# Side-chain swaps in a minibinder against a DUF1795 protein

The target was a DUF1795 domain-containing protein from Cyclobacterium amurskyense, or possibly one domain of it.

Target sequence: MSLDEYYQTFVTYGGLEELSSYEKLSEGEETINGLKGKWFECKYKDRGIFVTNLIYLIPKGDKIFMLTSFSSTEKYPKYKDNFLGMIKSFEAM

Starting binder sequence: SRLIKFREPPLKELPEEVADNKDIKIKEENGIITVAVEADREKAEEAVERAVDIALRKGLPFQVIRVPPKDDPDKKGKVVIVIKLIVD

The two are predicted to dock like this:
């Protein structure tokens, strides 16, 4: 399954619409360590708190790694650069 | 496929005895606590749900990395999930 096919399957059928107050905020592509990945941002309400997720899908070999970065929506702008740094340091294990 | 499931936190008890568990490795460096869990998929996802619950209660941001299973017969049915907590 290609990255684009996996991404569309996940955003369509991945259970996201079951999340309370779910909203997709943005999406894009970025190359991480020579590996072309797709990402999106979303928010939803979890246990009474609005949270924002940054989700990266990074293919390597025949596998797709999913990196989910999570914080309260209020704190997300403070920590987004930390999340991006952790994602850019990703090495396939 | 590995899907995100954020419906309900685990109800009360998270087992606290993780220190000497060989399926779990914990490291703290530069304000990040890294917890690596190698377990059956169901147990690994339970650990993610408990980490989400803890992070929500403490207001901690975190990252979950779902590592696809290796092609190793001795690791069949096992997944690796790495949880990184940013602590101030």
């Amino acid at each position: 399954m290609s990255l684009d096919e996996y991404y569309q399957t996940f955003v369509t059928y991945g259970g996201l619409e079951e999340l309370s107050s779910y909203e997709k905020l943005s999406e894009g592509e970025e190359t991480i360590n020579g590996l072309k990945g797709k990402w999106f941002e979303c928010k939803y309400k979890d246990r009474g708190i609005f949270v924002t997720n940054l989700i990266y899908l990074i293919p390597k070999g025949d596998k797709i790694f999913m990196l989910t970065s999570f914080s309260s929506t209020e704190k997300y702008p403070k920590y987004k650069d930390n999340f991006l740094g952790m994602i850019k340091s990703f090495e396939a294990m | 496929s590995r899907l995100i499931k954020f419906r309900e936190p685990p109800l009360k008890e998270l087992p606290e005895e993780v220190a000497d568990n060989k399926d779990i490795k914990i490291k703290e460096e530069n304000g990040i606590i890294t917890v690596a869990v190698e377990a059956d998929r169901e147990k690994a996802e339970e650990a993610v749900e408990r980490a989400v619950d803890i992070a929500l209660r403490k207001g901690l941001p975190f990252q979950v990395i779902r590592v696809p299973p290796k092609d190793d017969p001795d690791k069949k049915g096992k997944v690796v999930i790495v949880i990184k907590l940013i602590v101030d």

All structures and binding effects described here were predicted by computer, and none was measured.

## 1. R7A

For R7A, the prediction was no change from the reference, meaning the best design so far (here the starting binder). Binder position 7 lay in a loop and made no lasting target contact as either arginine or alanine. Elsewhere, binder Ile65 reached target Met93 while binder Pro61 left target Ser71. The swap was not kept.

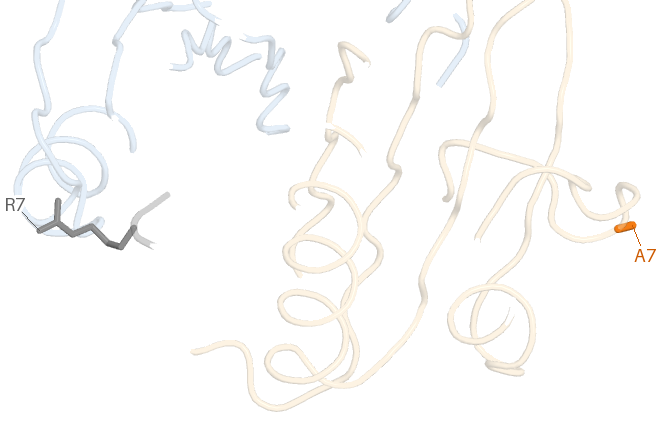
R7A, with the old binder overlaid on the new pose, the old side chain gray and the new one orange; target residues, blue in close-ups, are too distant to appear. Each close-up shows one of several predicted models, with close polar atoms joined by dashes; the discussion ignores those that don't recur across predictions.

## 2. Q63L

Predicted binding by the Q63L mutant surpassed that of the reference. In the binder's third strand, which paired with a target strand, Gln63 had hydrogen-bonded to target Ser69 and touched Met86. Leucine gave up the hydrogen bond but nestled among target Leu67, Thr68, Ser69, Met86 and Ile87. This largely nonpolar site between strand and helix probably suited a hydrocarbon side chain better than an amide. The mutant became the reference.

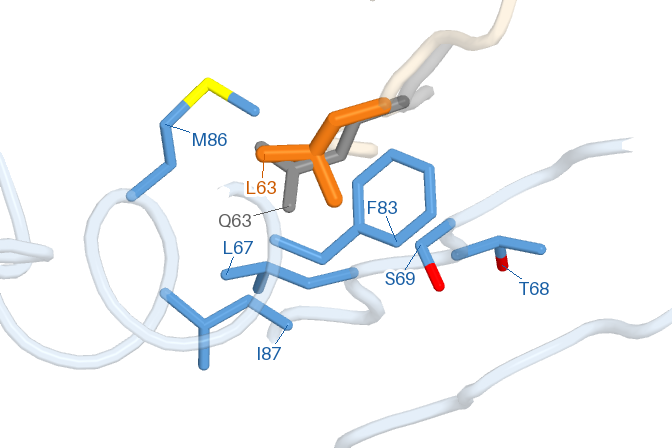
Q63L with target Leu67, Thr68, Ser69, Phe83, Met86 and Ile87.

## 3. L63A

With L63A in place, the binder was predicted to underperform the reference by a wide margin. No reliable pose emerged, so the alanine's contacts could not be assessed. A methyl group presumably could not fill the space leucine had occupied between target Leu67, Met86 and Ile87. Leucine stayed.

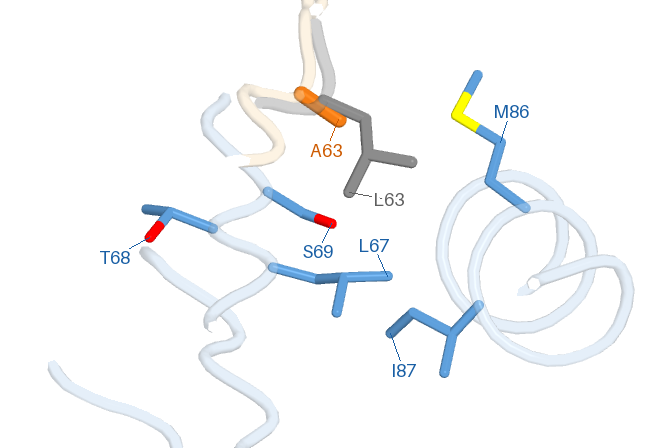
L63A with target Leu67, Thr68, Ser69, Met86 and Ile87.

## 4. R66K

R66K gave a predicted regression from the reference. Arg66, in the binder's third strand, had shared a backbone hydrogen bond with target Met66 and rested against that residue. Lysine preserves both the charge and the backbone groups, yet the mutant could not be placed on the target with confidence. Arginine's longer reach and flat tip may have mattered, though the cause remained unclear. Arginine was retained.

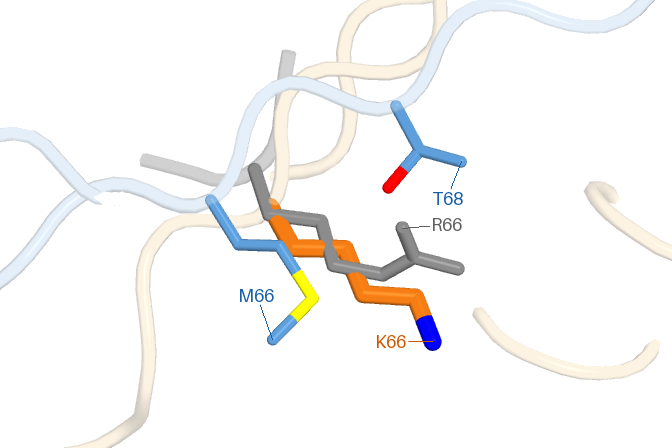
R66K with target Met66 and Thr68.

## 5. P68Y

Binding by the P68Y mutant was predicted to exceed that of the reference. Pro68, near the end of the binder's third strand, had lain against target Lys63 and Phe65. Tyrosine instead contacted target Met66 and formed a backbone hydrogen bond with Ile64. The pose shifted, bringing binder Val67 against target Lys63 and binder Lys70 into backbone pairing with target Asp62. Proline has no amide hydrogen to donate, so replacing it probably let the strand pairing extend. The swap was carried forward.

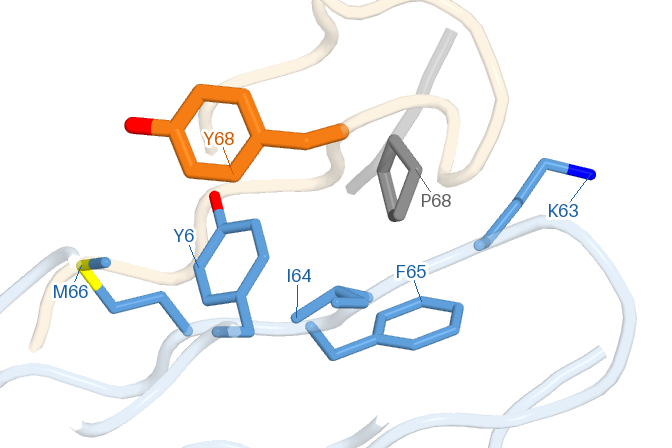
P68Y with target Tyr6, Lys63, Ile64, Phe65 and Met66.

## 6. E28Y

With E28Y in place, the binder matched the reference in predicted binding. Position 28, in the binder's first strand, had no persistent target contact with either side chain, so the added ring found no partner. Binder Ile86 lost touch with target Phe83 at no evident cost. The reference was unchanged.

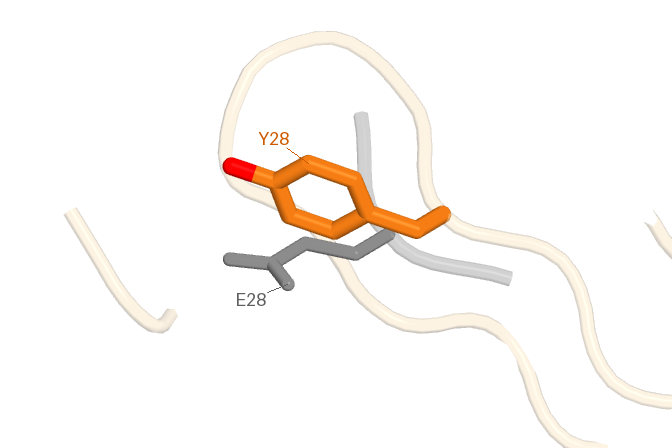
E28Y, with no target residue near enough to be drawn.

## 7. V64E+I65Y

The computed result for V64E+I65Y was a regression from the reference. Both swaps lay in the binder's pairing strand, and the pose shifted. Glu64 kept valine's backbone hydrogen bond with target Thr68, while Tyr65 kept isoleucine's contact with target Leu67 and added Phe90. Losing two strand-favoring, beta-branched residues or bringing a charge to the interface may have hurt, but the effects could not be separated. Neither swap was kept.

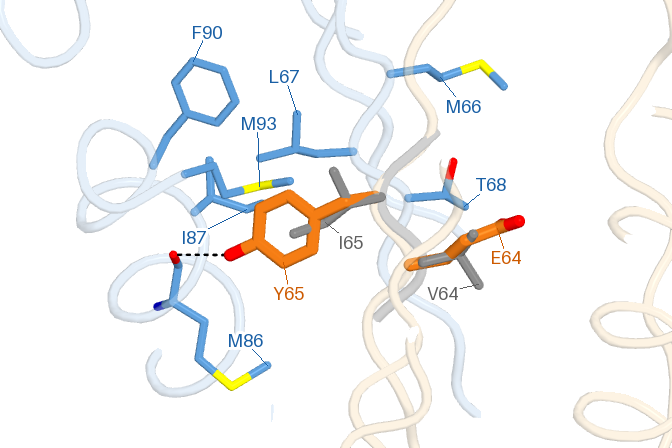
V64E+I65Y with target Met66, Leu67, Thr68, Met86, Ile87, Phe90 and Met93.

## 8. D88E

Modelled binding by the D88E mutant resembled that of the reference. Asp88, the binder's last residue, had hydrogen-bonded to target Tyr79, whereas the longer glutamate held no stable contact. A bond at a flexible, probably water-exposed chain end seemed to be worth little. Aspartate stayed.

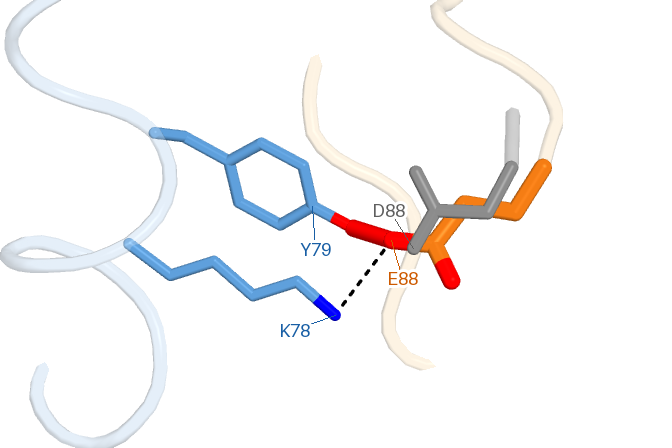
D88E with target Lys78 and Tyr79.

## 9. D88F

With D88F in place, the binder was again expected to match the reference. Phenylalanine traded the hydrogen bond to target Tyr79 for contact with Tyr79 and Asn82 on the target helix. Two acids and an aromatic residue thus fared alike, suggesting that this position contributed little. The swap was dropped.

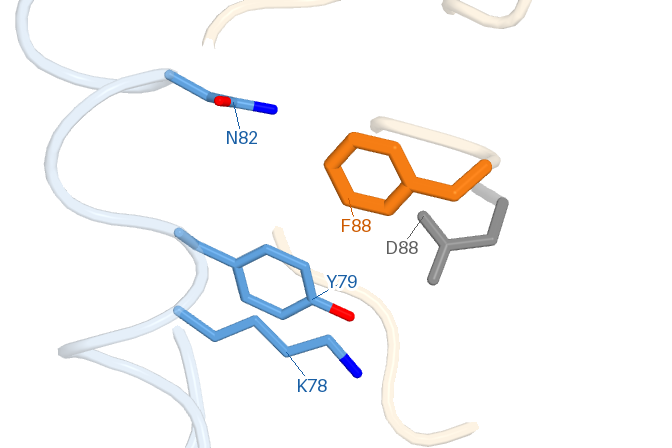
D88F with target Lys78, Tyr79 and Asn82.

## 10. D53Q

D53Q produced no predicted change from the reference. Asp53, in the binder's second helix, had formed a salt bridge with target Arg47, which neutral glutamine only grazed. Binder Glu49 also paired with that arginine and may have made the bridge redundant. Aspartate was retained.

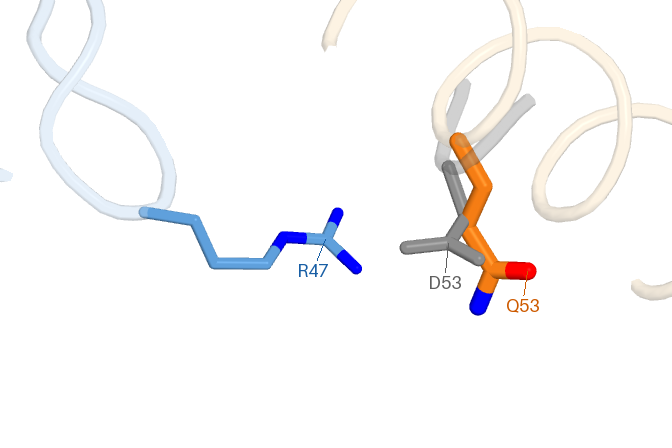
D53Q with target Arg47.

## 11. I86M

Predicted binding by the I86M mutant was comparable to that of the reference. In the binder's fourth strand, isoleucine and methionine both lay against target Phe83 and Met86. This helical patch apparently accepted a branched or an unbranched nonpolar side chain of similar size. The swap was not adopted.

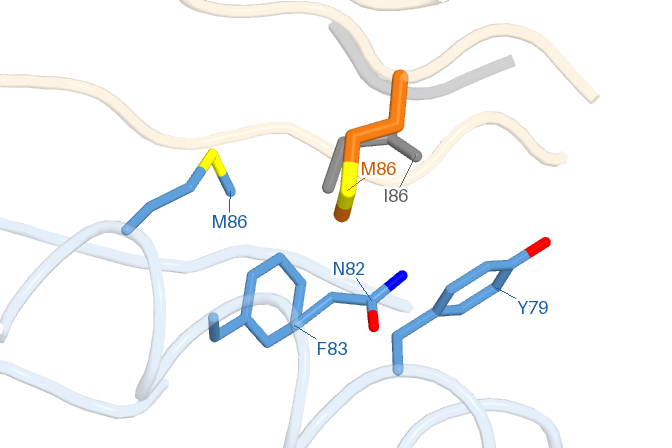
I86M with target Tyr79, Asn82, Phe83 and Met86.

## 12. E13H+Y68D

With E13H+Y68D in place, the binder underperformed the reference in the prediction. Binder loop position 13 had no regular target contact before or after. Asp68 preserved the backbone bond with target Ile64 and gained a hydrogen bond to Tyr6, but lost tyrosine's contact with Met66. Exchanging a broad ring for a small charged group was the likelier cause, although neither swap was tested alone. Both were discarded.

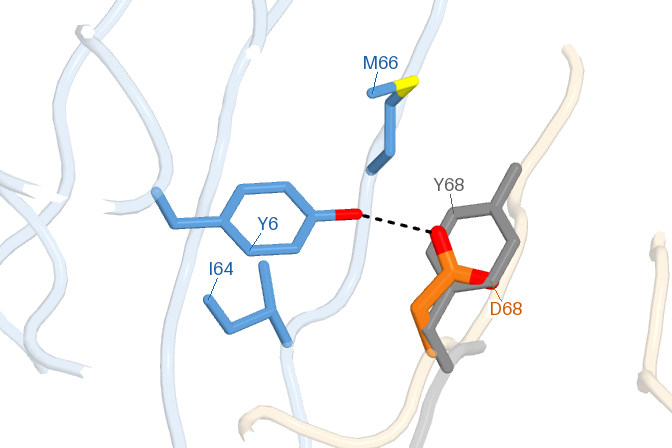
Y68D with target Tyr6, Ile64 and Met66.

## 13. V67P

V67P brought a large predicted improvement on the reference. Proline touched the same target residues as valine, Lys63 and Phe65, so the contact changes lay around it. Binder Ile65 reached target Phe90 and binder Tyr68 reached target Tyr6, while binder Arg66 stopped resting against target Met66.

Proline often disrupts strands, but here the backbone bonds to the target came from the flanking binder residues 66 and 68. Position 67 could therefore probably spare its amide hydrogen, and the ring may have fixed the strand in a favorable shape. This mutant became the reference.

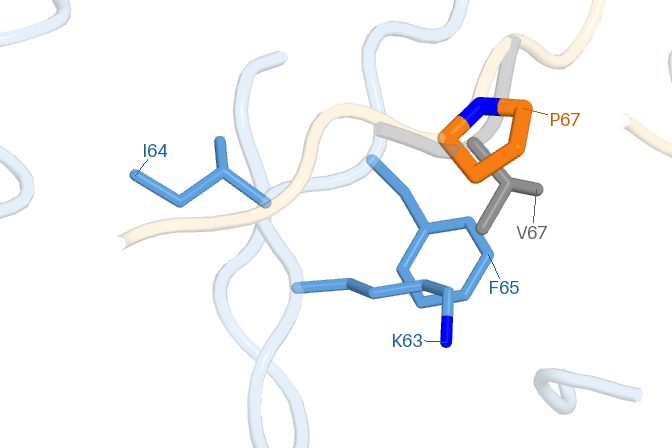
V67P with target Lys63, Ile64 and Phe65.

## 14. K70P

Computed binding by the K70P mutant trailed that of the reference. Lys70, in the loop after the binder's third strand, had shared backbone bonds with target Met1 and Asp62, hydrogen-bonded to the backbone of Gly61, and lain along Pro59, Asp62, Lys63 and Ile64. Proline sustained none of this, probably because it lacks both an amide hydrogen and lysine's long, amine-tipped chain.

Binder Tyr68 gained target Phe10, but binder Glu49, Pro67 and Pro73 lost target Arg47, Lys63 and Tyr6, respectively. Lysine stayed.

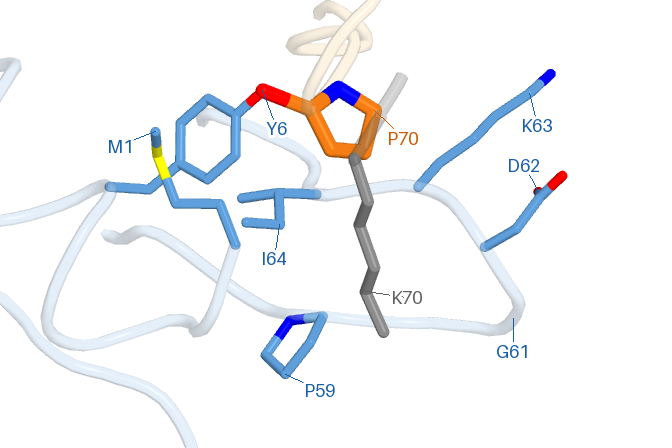
K70P with target Met1, Tyr6, Pro59, Gly61, Asp62, Lys63 and Ile64.

## 15. L63A

With L63A in place, now alongside Tyr68 and Pro67, the binder was predicted to underperform the reference. Alanine still touched target Leu67 and Ser69 but no longer Thr68, Met86 or Ile87. The pose shifted, and although binder Tyr68 gained contact with target Ile64, the salt bridges to target Arg47 broke, as did the bond from the backbone of binder Gly59 to target Lys75. The drop was smaller than in mutant 3, perhaps because the extended strand pairing helped hold the binder in place. Leucine was kept.

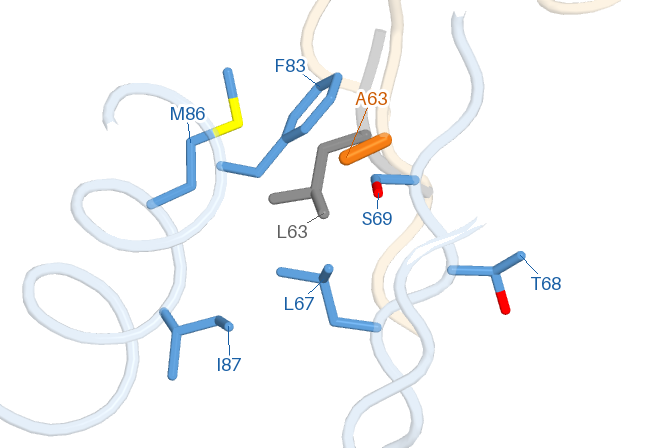
L63A with target Leu67, Thr68, Ser69, Phe83, Met86 and Ile87.

## 16. P67A+Y68E

P67A+Y68E gave a large predicted regression from the reference. Ala67 retained target Phe65 but lost Lys63. Glu68 kept the backbone bond with target Ile64 and the contact with Tyr6, but lost Met66. Binder Ile65 and Pro73 also separated from target Phe90 and Tyr6, respectively. Both the proline's rigidity and the tyrosine's nonpolar surface were gone, and the loss could not be assigned to either alone. The reference stood.

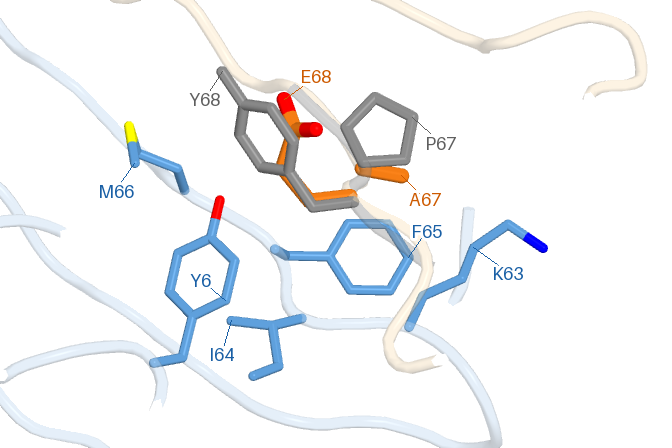
P67A+Y68E with target Tyr6, Lys63, Ile64, Phe65 and Met66.

## 17. L85F+V87L

Predicted binding by the L85F+V87L mutant surpassed that of the reference. Neither binder position, 85 in the fourth strand or 87 just beyond it, made sustained target contact before or after. Elsewhere, binder Ala55 met target Phe70 and binder Val64 settled against target Thr68, while the salt bridge from binder Glu49 to target Arg47 disappeared. The larger side chains may have adjusted the binder's internal packing, but the contacts did not establish a mechanism or single out either swap. Both were carried forward.

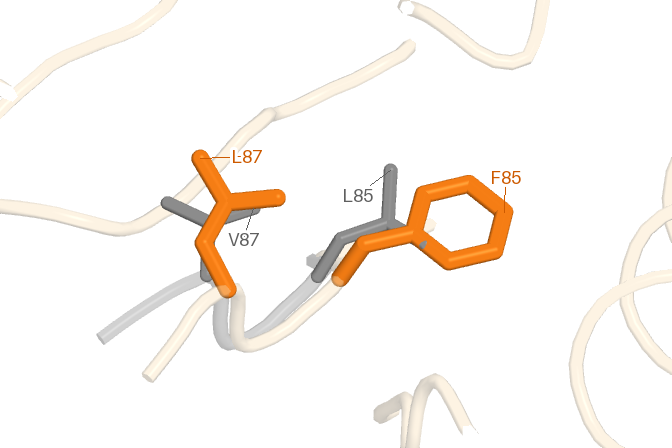
L85F+V87L, with no target residue near enough to be drawn.

## 18. Y68P

With Y68P in place, the binder fell short of the reference in predicted binding. The restored proline touched target Lys63 and Ile64, but lost the backbone bond with Ile64 and tyrosine's contacts with Tyr6 and Met66. Binder Pro67 also left target Lys63, and binder Lys70 lost its bonds to target Met1 and Gly61. As mutant 5 had suggested, this position seemed to benefit from both an amide hydrogen and a large ring. Tyrosine stayed.

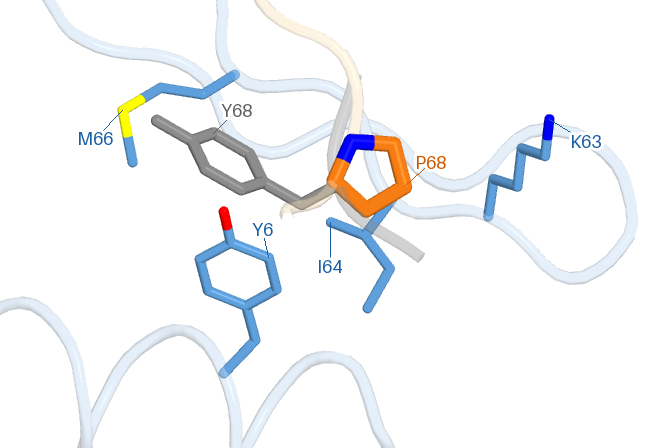
Y68P with target Tyr6, Lys63, Ile64 and Met66.

## 19. L63A+P69K

The prediction for L63A+P69K was a regression from the reference. Of leucine's target neighbors, Ala63 kept only Met86. Binder position 69 merely brushed target Asp62 and Lys63, whether as proline or lysine. Binder Val82 gained target Met93, while binder Lys70 lost its backbone bond with target Met1. Since L63A alone had twice lowered predicted binding, it probably contributed here, leaving the effect of P69K unresolved. Neither swap was kept.

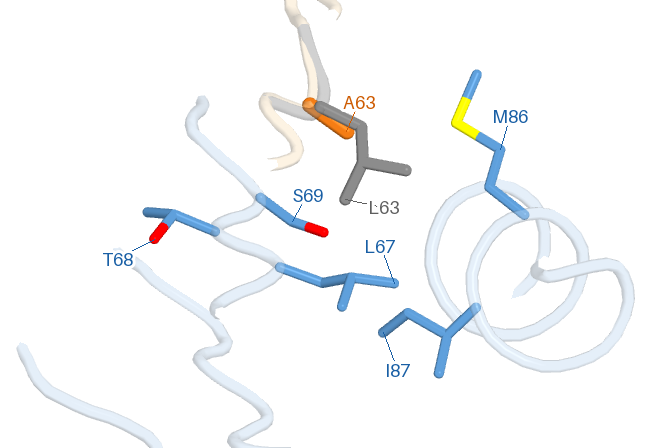
L63A with target Leu67, Thr68, Ser69, Met86 and Ile87.

## Final design and target preferences

The best design was mutant 17, carrying Q63L+V67P+P68Y+L85F+V87L. Its predicted binding was far better than that of the starting binder, and its interface was modelled with confidence.

Final binder sequence: SRLIKFREPPLKELPEEVADNKDIKIKEENGIITVAVEADREKAEEAVERAVDIALRKGLPFLVIRPYPKDDPDKKGKVVIVIKFILD

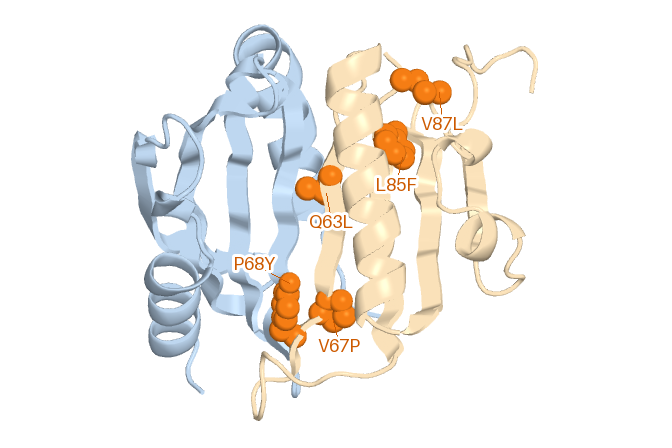
The whole final complex, with the target pale blue, the binder pale orange and side chains that differ from the start as orange spheres.

The predictions favored a binder that paired its backbone along the target's strand, with binder residues 62, 64, 66, 68 and 70 facing target Phe70, Thr68, Met66, Ile64 and Asp62. Along this stretch they favored a bulky aliphatic side chain at 63 (leucine) against target Leu67, Met86 and Ile87, arginine over lysine at 66, proline at 67, and an aromatic residue at 68 (tyrosine) against target Tyr6 and Met66. Lysine at 70 secured the end of the strand against the target's loop and first residue.

Nonpolar contacts flanked the pairing: binder Val52, Ala55 and Leu56 covered target Phe70, while binder Pro61 and Ile86 met target Tyr79 and Phe83. Binder Phe85 and Leu87 were favored as a pair, apparently indirectly. Polar contacts from binder positions 53 and 88 seemed dispensable, and swaps at the non-contacting positions 7 and 28 made no clear difference.

The predictions argued against shrinking binder residue 63 and against proline at 68 or 70, where the backbone bonded to the target. Acidic residues at 68 and the Glu64 and Tyr65 combination also appeared best avoided, although that evidence came only from double swaps.